Interviewer: The target is a PepSY domain-containing protein from Paracoccaceae.

Target sequence: MKLRYIFPVALALSAGPALAERTPPAQALPLSEIVAGLEDRYDIHFIDEIEWDDDGYWEVELFTRDGAKVEIKVDPVTGKLHH

Starting binder: QYRFETDPATGILSLYLNRRGKPLVRVRESALGGHKSFSDLFKIAERVQERVPDAEDNPEEFARLFQAELAA

The predicted pose of the binder on its target:
């Protein structure tokens, strides 16, 4: 275990105590790396929402330059799409 | 619980730390000069959060540092 990610601490601060324990795990990628992976997959026009889902995934809503709405969940550890 | 919102009609980027709070940072997308990706914006947010770990209690300091990083 070399390095701790900042995300678990920072993300927990926005929620009440019950939601705080649902922060990304210690081995999760930085959110910036997760977003970079999405930028590789989609021609992103804008990102409407990124939320921590209580299932343990990032829930992302973004729109492509073609105007398509993309609603996906992303594994915080691998950065891969879930479902 | 970061949330980026962009308004394609106005080109304003807004960053929120919670679902119903005021935006911490609002910048005109045109002021970025096309140098920043979304990944870069989240990297800036991560770095600023390290310096302002209580961002909800200090939103003005978070916004100041975020905008300073954007201009760099």
């Amino acid at each position: 275990m070399k390095l701790r990610y900042i995300f678990p601490v920072a993300l927990a601060l926005s929620a009440g105590p019950a939601l705080a324990e649902r922060t990304p795990p210690a081995q999760a990628l930085p959110l910036s790396e997760i977003v970079a992976g999405l930028e590789d997959r989609y021609d992103i026009h804008f990102i409407d929402e990124i939320e921590w889902d209580d299932d343990g995934y990032w829930e992302v809503e973004l729109f492509t330059r073609d105007g398509a709405k993309v609603e996906i969940k992303v594994d915080p550890v691998t950065g891969k799409l879930h479902h | 619980q970061y949330r980026f919102e962009t308004d394609p009609a106005t080109g304003i980027l807004s960053l929120y730390l919670n679902r119903r709070g005021k935006p911490l940072v609002r910048v005109r997308e045109s002021a970025l000069g096309g140098h920043k990706s979304f990944s870069d914006l989240f990297k800036i947010a991560e770095r600023v959060q390290e310096r302002v770990p209580d961002a909800e209690d200090n939103p003005e300091e978070f916004a100041r540092l975020f905008q300073a990083e954007l201009a760099a």

Designer: All structures and binding outcomes here are computed predictions, not measurements.

Interviewer: What happens when binder glutamine 1 goes to glutamate, tyrosine 2 to isoleucine and glutamate 46 to aspartate?

Designer: The starting binder, our baseline, has no reliable placement, so its contacts are unknown. The variant scores about the same and is dropped. None of the new residues touches the target consistently.

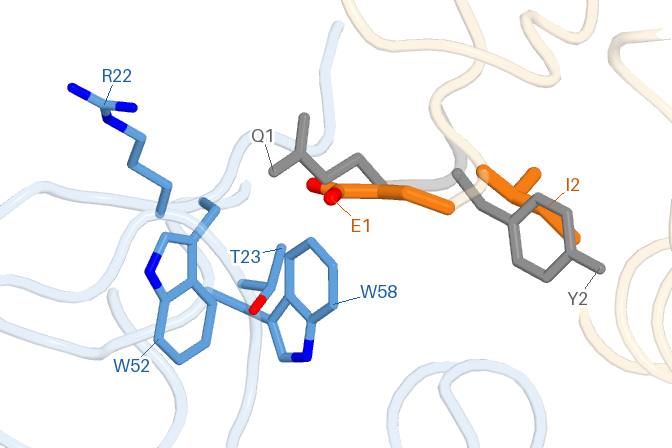
Binder glutamine 1 to glutamate and tyrosine 2 to isoleucine are overlaid, with old side chains gray, new ones orange, and target Arg22, Thr23, Trp52 and Trp58 blue. Dashes in these pictures mark polar contacts in a single prediction; only those that persist from model to model count as bonds in the text.

Interviewer: And arginine 3 to asparagine in the first strand, with phenylalanine 38 to leucine in the second helix?

Designer: The calculation has no real preference, so the baseline stays. Binder Asn3 hydrogen-bonds to the backbone of target Ile50, and binder Leu38 meets target Glu39 and Ile47, but these contacts bring no evident gain.

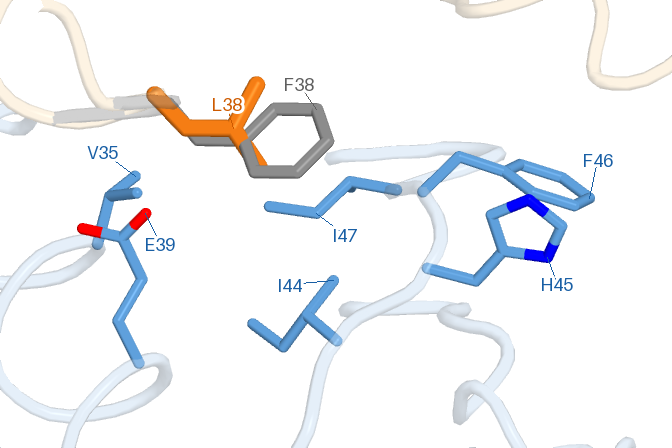
Binder phenylalanine 38 to leucine is shown with target Glu39, Phe46 and Ile47.

Interviewer: What about tyrosine 2 to phenylalanine, with valine 27 to phenylalanine in the third strand?

Designer: The score is essentially unchanged. The binder's placement remains uncertain, and neither mutation is kept.

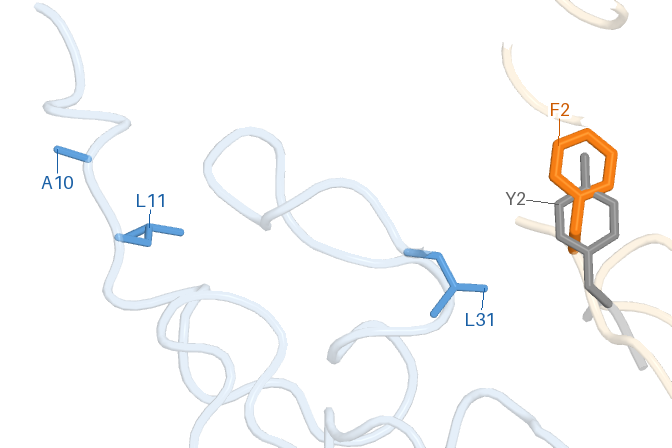
Binder tyrosine 2 to phenylalanine appears with target Ala10, Leu11 and Leu31.

Interviewer: Leucine 17 to alanine in the second strand, and serine 37 to threonine in a loop?

Designer: This is roughly level with the baseline, which stands. There is still no dependable interface to interpret.

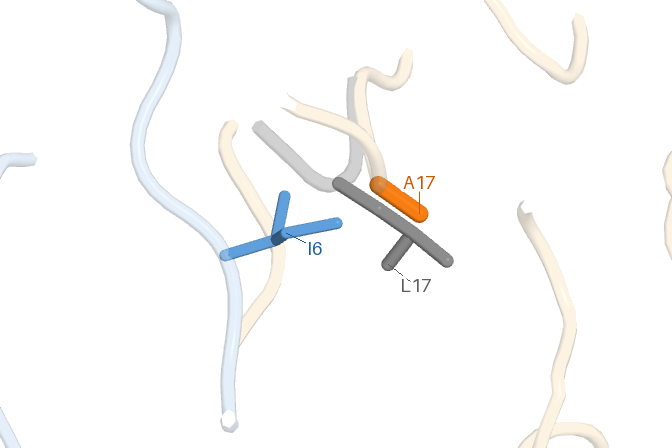
Binder leucine 17 to alanine is overlaid beside target Ile6.

Interviewer: How about phenylalanine 4 to leucine in the first strand, with lysine 43 to tyrosine in the second helix?

Designer: The modelled interface improves, and this becomes the baseline. Binder Leu4 rests against target Ile47 and forms a backbone hydrogen bond with target Ile50, as paired strands do. Binder Tyr43 only grazes target Ser32. Leucine may fit beside the target strand more easily than a bulky ring, though either mutation could be responsible.

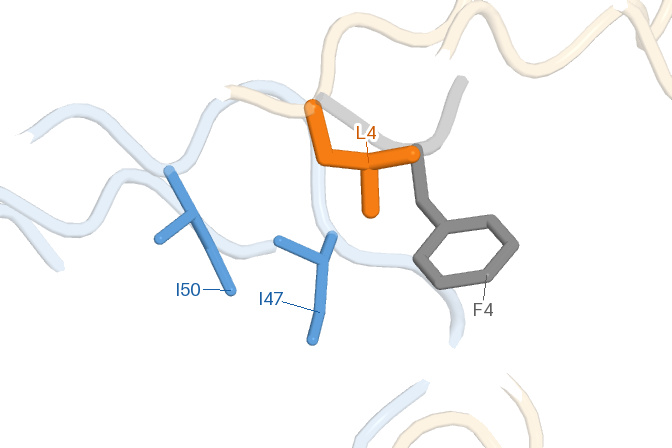
Binder phenylalanine 4 to leucine is shown with target Ile47 and Ile50.

Interviewer: Now threonine 6 to phenylalanine, valine 25 to alanine and tyrosine 43 to lysine?

Designer: Binder Thr6 hydrogen-bonds to the target backbone at Ile47 and Asp48. Binder Val25 has no lasting contact, and Tyr43 only its light one. The variant is disfavored by the calculation and loses its defined placement. Removing threonine's hydroxyl may undermine the strand pairing, but that mutation isn't isolated.

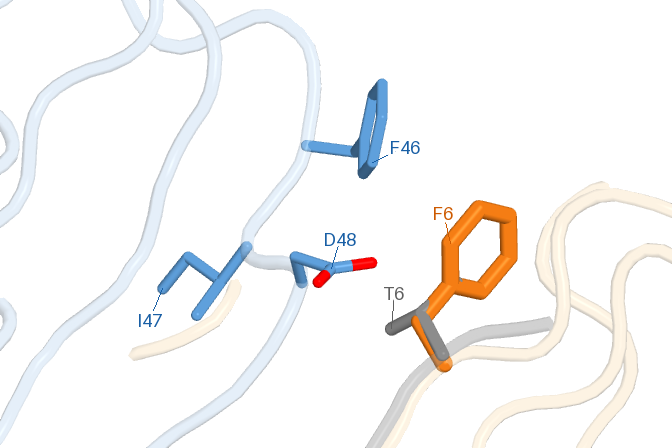
Binder threonine 6 to phenylalanine is overlaid beside target Phe46, Ile47 and Asp48.

Interviewer: What of glutamate 5 to aspartate and phenylalanine 38 to glutamate?

Designer: Binder Glu5 lies near the similarly charged target Glu49, while binder Phe38 nestles against target Ile44, Phe46 and Ile47. The modelled interface deteriorates sharply, with no reliable arrangement left. Putting a carboxylate on that hydrophobic patch is the likelier cause, since burying an unpaired charge is costly.

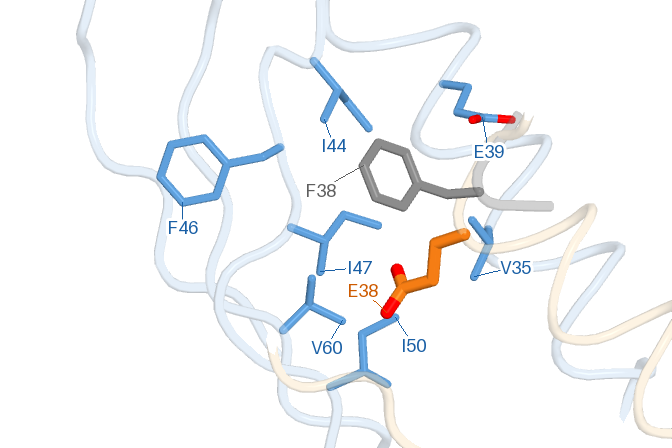
Binder phenylalanine 38 to glutamate is overlaid among target Ile44, Phe46 and Ile47.

Interviewer: How do arginine 3 to asparagine and phenylalanine 38 to leucine fare on this baseline?

Designer: Here binder Arg3 leans on target Glu51, and binder Phe38 covers its patch. The variant is inferior by the score. Asparagine makes only faint contact, and leucine reaches just Ile47 of that target patch. Binder Arg19 picks up target Glu51, but binder Leu4 and Thr6 lose their strand-pairing bonds. Perhaps these mutations were neutral earlier because there was no settled interface to disturb.

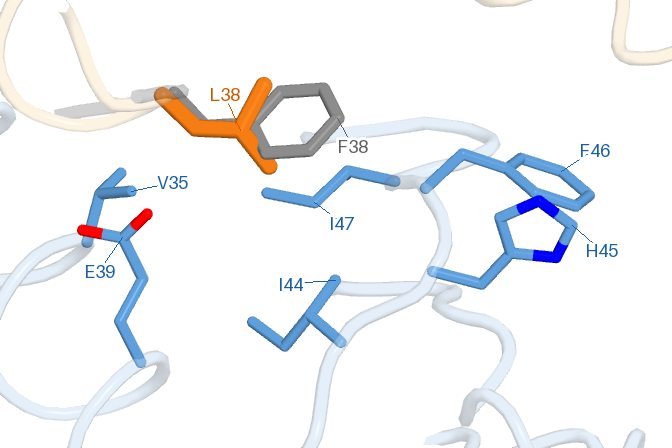
Binder phenylalanine 38 to leucine appears with target Ile44, Phe46 and Ile47.

Interviewer: And serine 39 to lysine, tyrosine 43 to serine and glutamate 46 to lysine, all in the second helix?

Designer: These face the target's helix. Binder Ser39 fits against target Val35 and Ala36 and hydrogen-bonds to target Glu39. Binder Glu46 bonds to the backbone of target Leu31 and Ser32 and to that serine's side chain, while binder Tyr43 contributes little contact. The mutations are predicted to destabilize the complex greatly, and the placement becomes uncertain. Lysine plausibly crowds position 39 and cannot accept hydrogen bonds at 46.

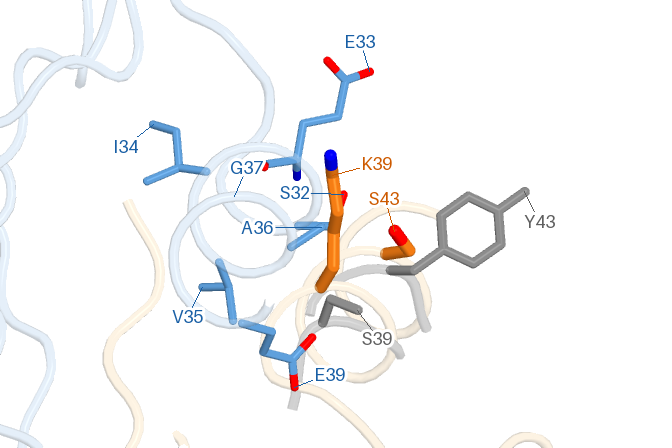
Binder serine 39 to lysine and tyrosine 43 to serine are overlaid along target Ser32, Val35, Ala36 and Glu39.

Interviewer: What about proline 8 to isoleucine, asparagine 18 to leucine and glutamate 29 to leucine?

Designer: The first two sit in loops without steady contacts, and binder Glu29, in the first helix, skims target His45 and Phe46. The variant is superior by the score and becomes the baseline. Binder Ile8 meets target Phe46 and Phe63, binder Leu18 meets target Trp52, and binder Leu29 also reaches target Phe46. Covering these aromatic rings probably helps, even though binder Glu5 now approaches the negative target Glu51. The mutations share the credit.

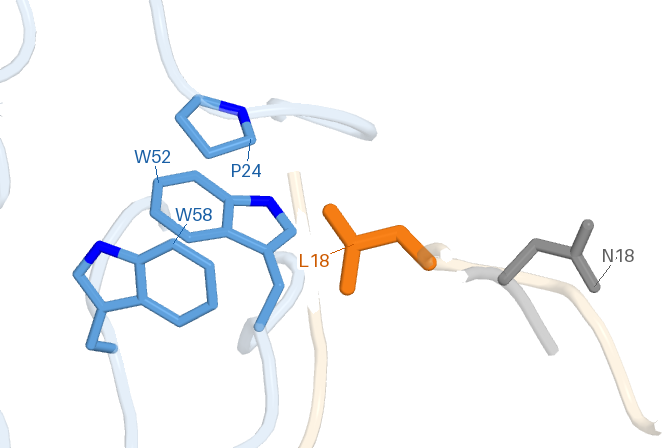
Binder asparagine 18 to leucine is shown with target Pro24, Trp52 and Trp58.

Interviewer: Glutamine 1 to asparagine, with phenylalanine 66 to histidine?

Designer: Binder Gln1 lies against target Pro24 and Trp58, while binder Phe66, in the third helix, has no regular target contact. The calculation strongly disfavors this variant and cannot place it reliably. Histidine might weaken the binder's own core, but this pair alone cannot separate that from a loss at position 1.

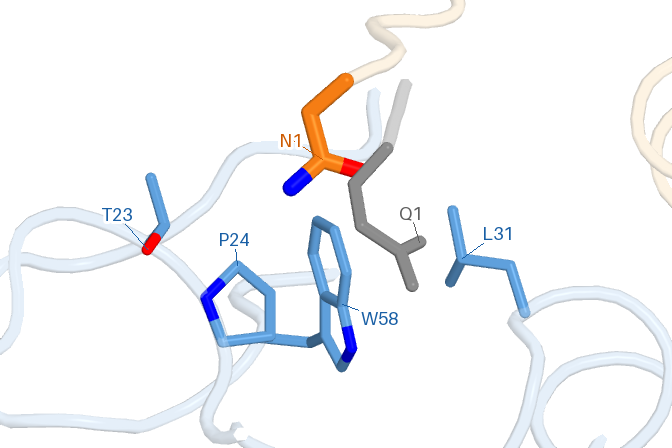
Binder glutamine 1 to asparagine is overlaid near target Pro24 and Trp58.

Interviewer: What comes of tyrosine 2 to phenylalanine and serine 37 to glycine?

Designer: Binder Tyr2 sits against target Leu31, and binder Ser37 brushes target Glu39. The modelled interface deteriorates markedly. Glycine keeps that light touch, but phenylalanine leaves target Leu31 and scarcely reaches target Ile50. Packing against target Pro24 and Trp52 is lost too. The tyrosine hydroxyl may help orient the strand, or glycine may loosen the loop.

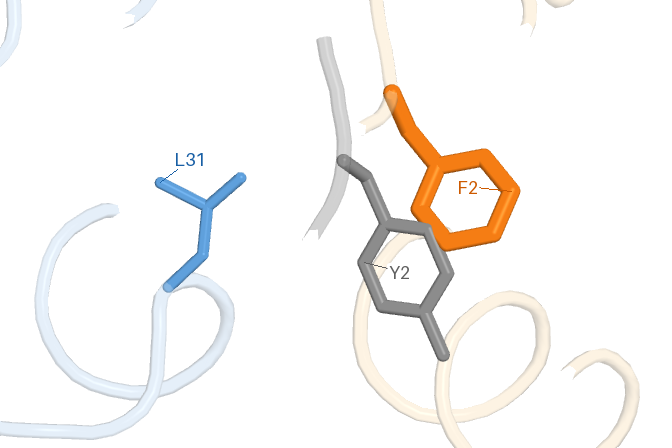
Binder tyrosine 2 to phenylalanine appears beside target Leu31.

Interviewer: And arginine 19 to tryptophan with serine 37 to tyrosine?

Designer: Binder Arg19, in a loop, hydrogen-bonds to the backbone of target Arg22 and forms a salt bridge with target Asp54. Binder Ser37 has only its glancing contact. The variant is far inferior by the score. Tyrosine settles against target Glu39, but tryptophan finds no steady partner, and the binder shifts, separating its Leu4 from target Ile50. Losing arginine's polar anchors may explain the movement.

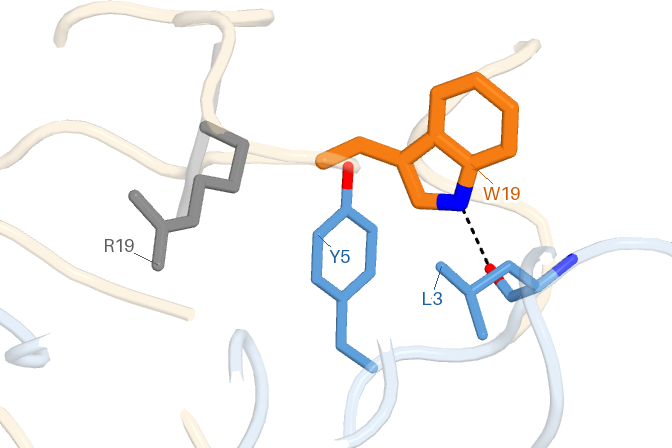
Binder arginine 19 to tryptophan is overlaid with target Leu3 and Tyr5.

Interviewer: How about leucine 4 to phenylalanine, isoleucine 8 to proline and tyrosine 43 to arginine?

Designer: Binder Leu4 engages target Ile47 and Ile50, binder Ile8 covers target Phe46 and Phe63, and binder Tyr43 grazes target Ser32. These mutations are predicted to destabilize the complex substantially. Arginine keeps the faint contact, but phenylalanine only skims the target strand and proline disengages. The binder shifts, losing packing at its first two residues. This fits a preference for aliphatic side chains at 4 and 8, without isolating either.

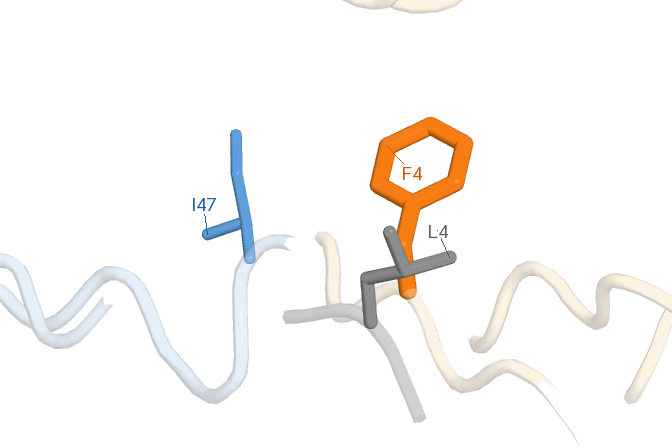
Binder leucine 4 to phenylalanine is overlaid beside target Ile47.

Interviewer: Glutamine 1 to leucine and serine 39 to leucine?

Designer: The glutamine touches target Pro24 and Trp58, and the serine sits tight against target Val35, Ala36 and Glu39. The variant is heavily disfavored, with no trustworthy placement. Leucine at 39 adds bulk and removes a hydroxyl, a plausible explanation, although position 1 may contribute.

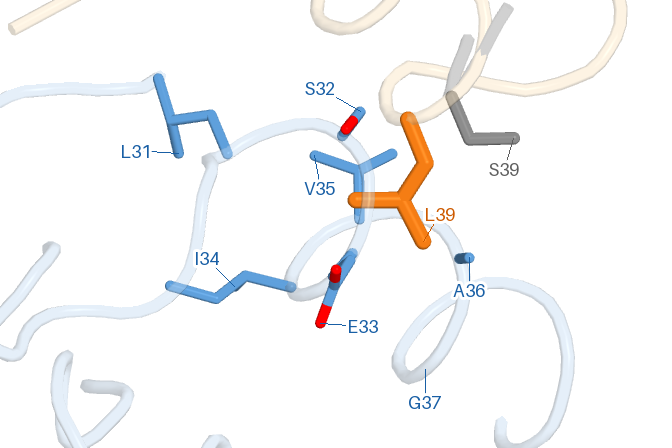
Binder serine 39 to leucine is overlaid against target Val35 and Ala36.

Interviewer: What about glutamine 1 to asparagine with threonine 10 to alanine?

Designer: The glutamine has those same partners, and binder Thr10, in a loop, has no consistent one. The calculation favors this variant, making it the baseline. Binder Asn1 keeps only target Pro24, alanine makes no steady contact, and binder Glu5 is no longer close to target Glu51. Less repulsion may help, but the contacts don't clearly explain the gain. Since asparagine is tolerated here, histidine 66 looks the likelier culprit in the earlier pairing.

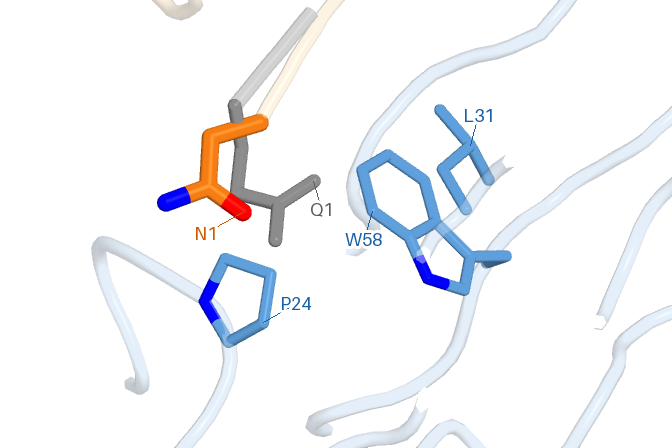
Binder glutamine 1 to asparagine is shown with target Pro24, Leu31 and Trp58.

Interviewer: And leucine 4 to serine, glutamate 5 to arginine and serine 39 to phenylalanine?

Designer: Binder Leu4 covers target Ile47 and Ile50, binder Glu5 neighbors target Glu49, and binder Ser39 meets the target helix. The modelled interface deteriorates severely, leaving no dependable placement. Arginine could ease the charge repulsion, but any benefit is probably outweighed by lost packing at 4 or crowding at 39.

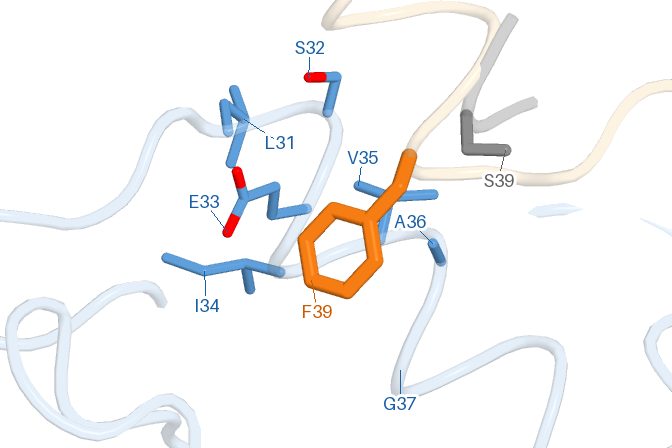
Binder serine 39 to phenylalanine is overlaid against target Ser32, Val35 and Ala36.

Interviewer: Which design is best overall?

Designer: The one combining phenylalanine 4 to leucine, lysine 43 to tyrosine, proline 8 to isoleucine, asparagine 18 to leucine, glutamate 29 to leucine, glutamine 1 to asparagine and threonine 10 to alanine. It is far superior to the start by the score, with a confidently predicted interface.

Its sequence: NYRLETDIAAGILSLYLLRRGKPLVRVRLSALGGHKSFSDLFYIAERVQERVPDAEDNPEEFARLFQAELAA

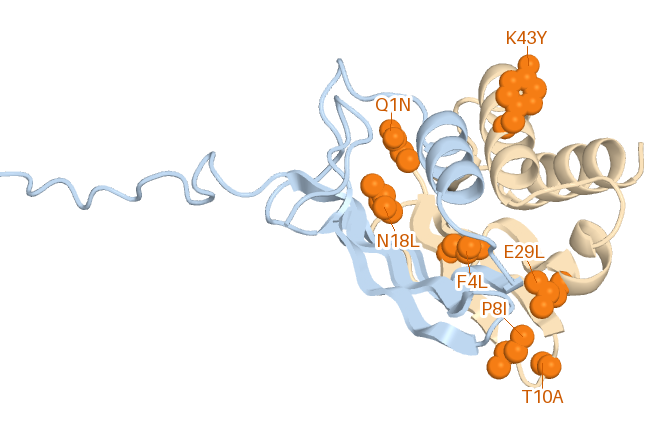
The whole complex shows the target in pale blue and the binder in pale orange, with mutated side chains as orange spheres.

Interviewer: What does this target want from a binder?

Designer: The predictions favor a binder strand paired with target residues 47 to 50, using leucine at 4 and threonine at 6. They also favor hydrophobic cover: binder Ile8 and Phe38 on target Phe46, binder Leu18 on target Trp52 and Trp58, and binder Tyr2 on target Leu31. Against the target helix, the favored binder offers a small hydrogen-bonding Ser39, a hydrogen-bond acceptor in Glu46, and an aromatic Phe42, which no variant tests. Binder Arg19 adds a bond to the backbone of target Arg22, despite their like charges.

Variants are disfavored when they put bulk at binder position 39, charge at 38, lysine at 46 or histidine at 66, or disturb the strand pairing. Because the mutations come in groups, each single-position preference remains an inference.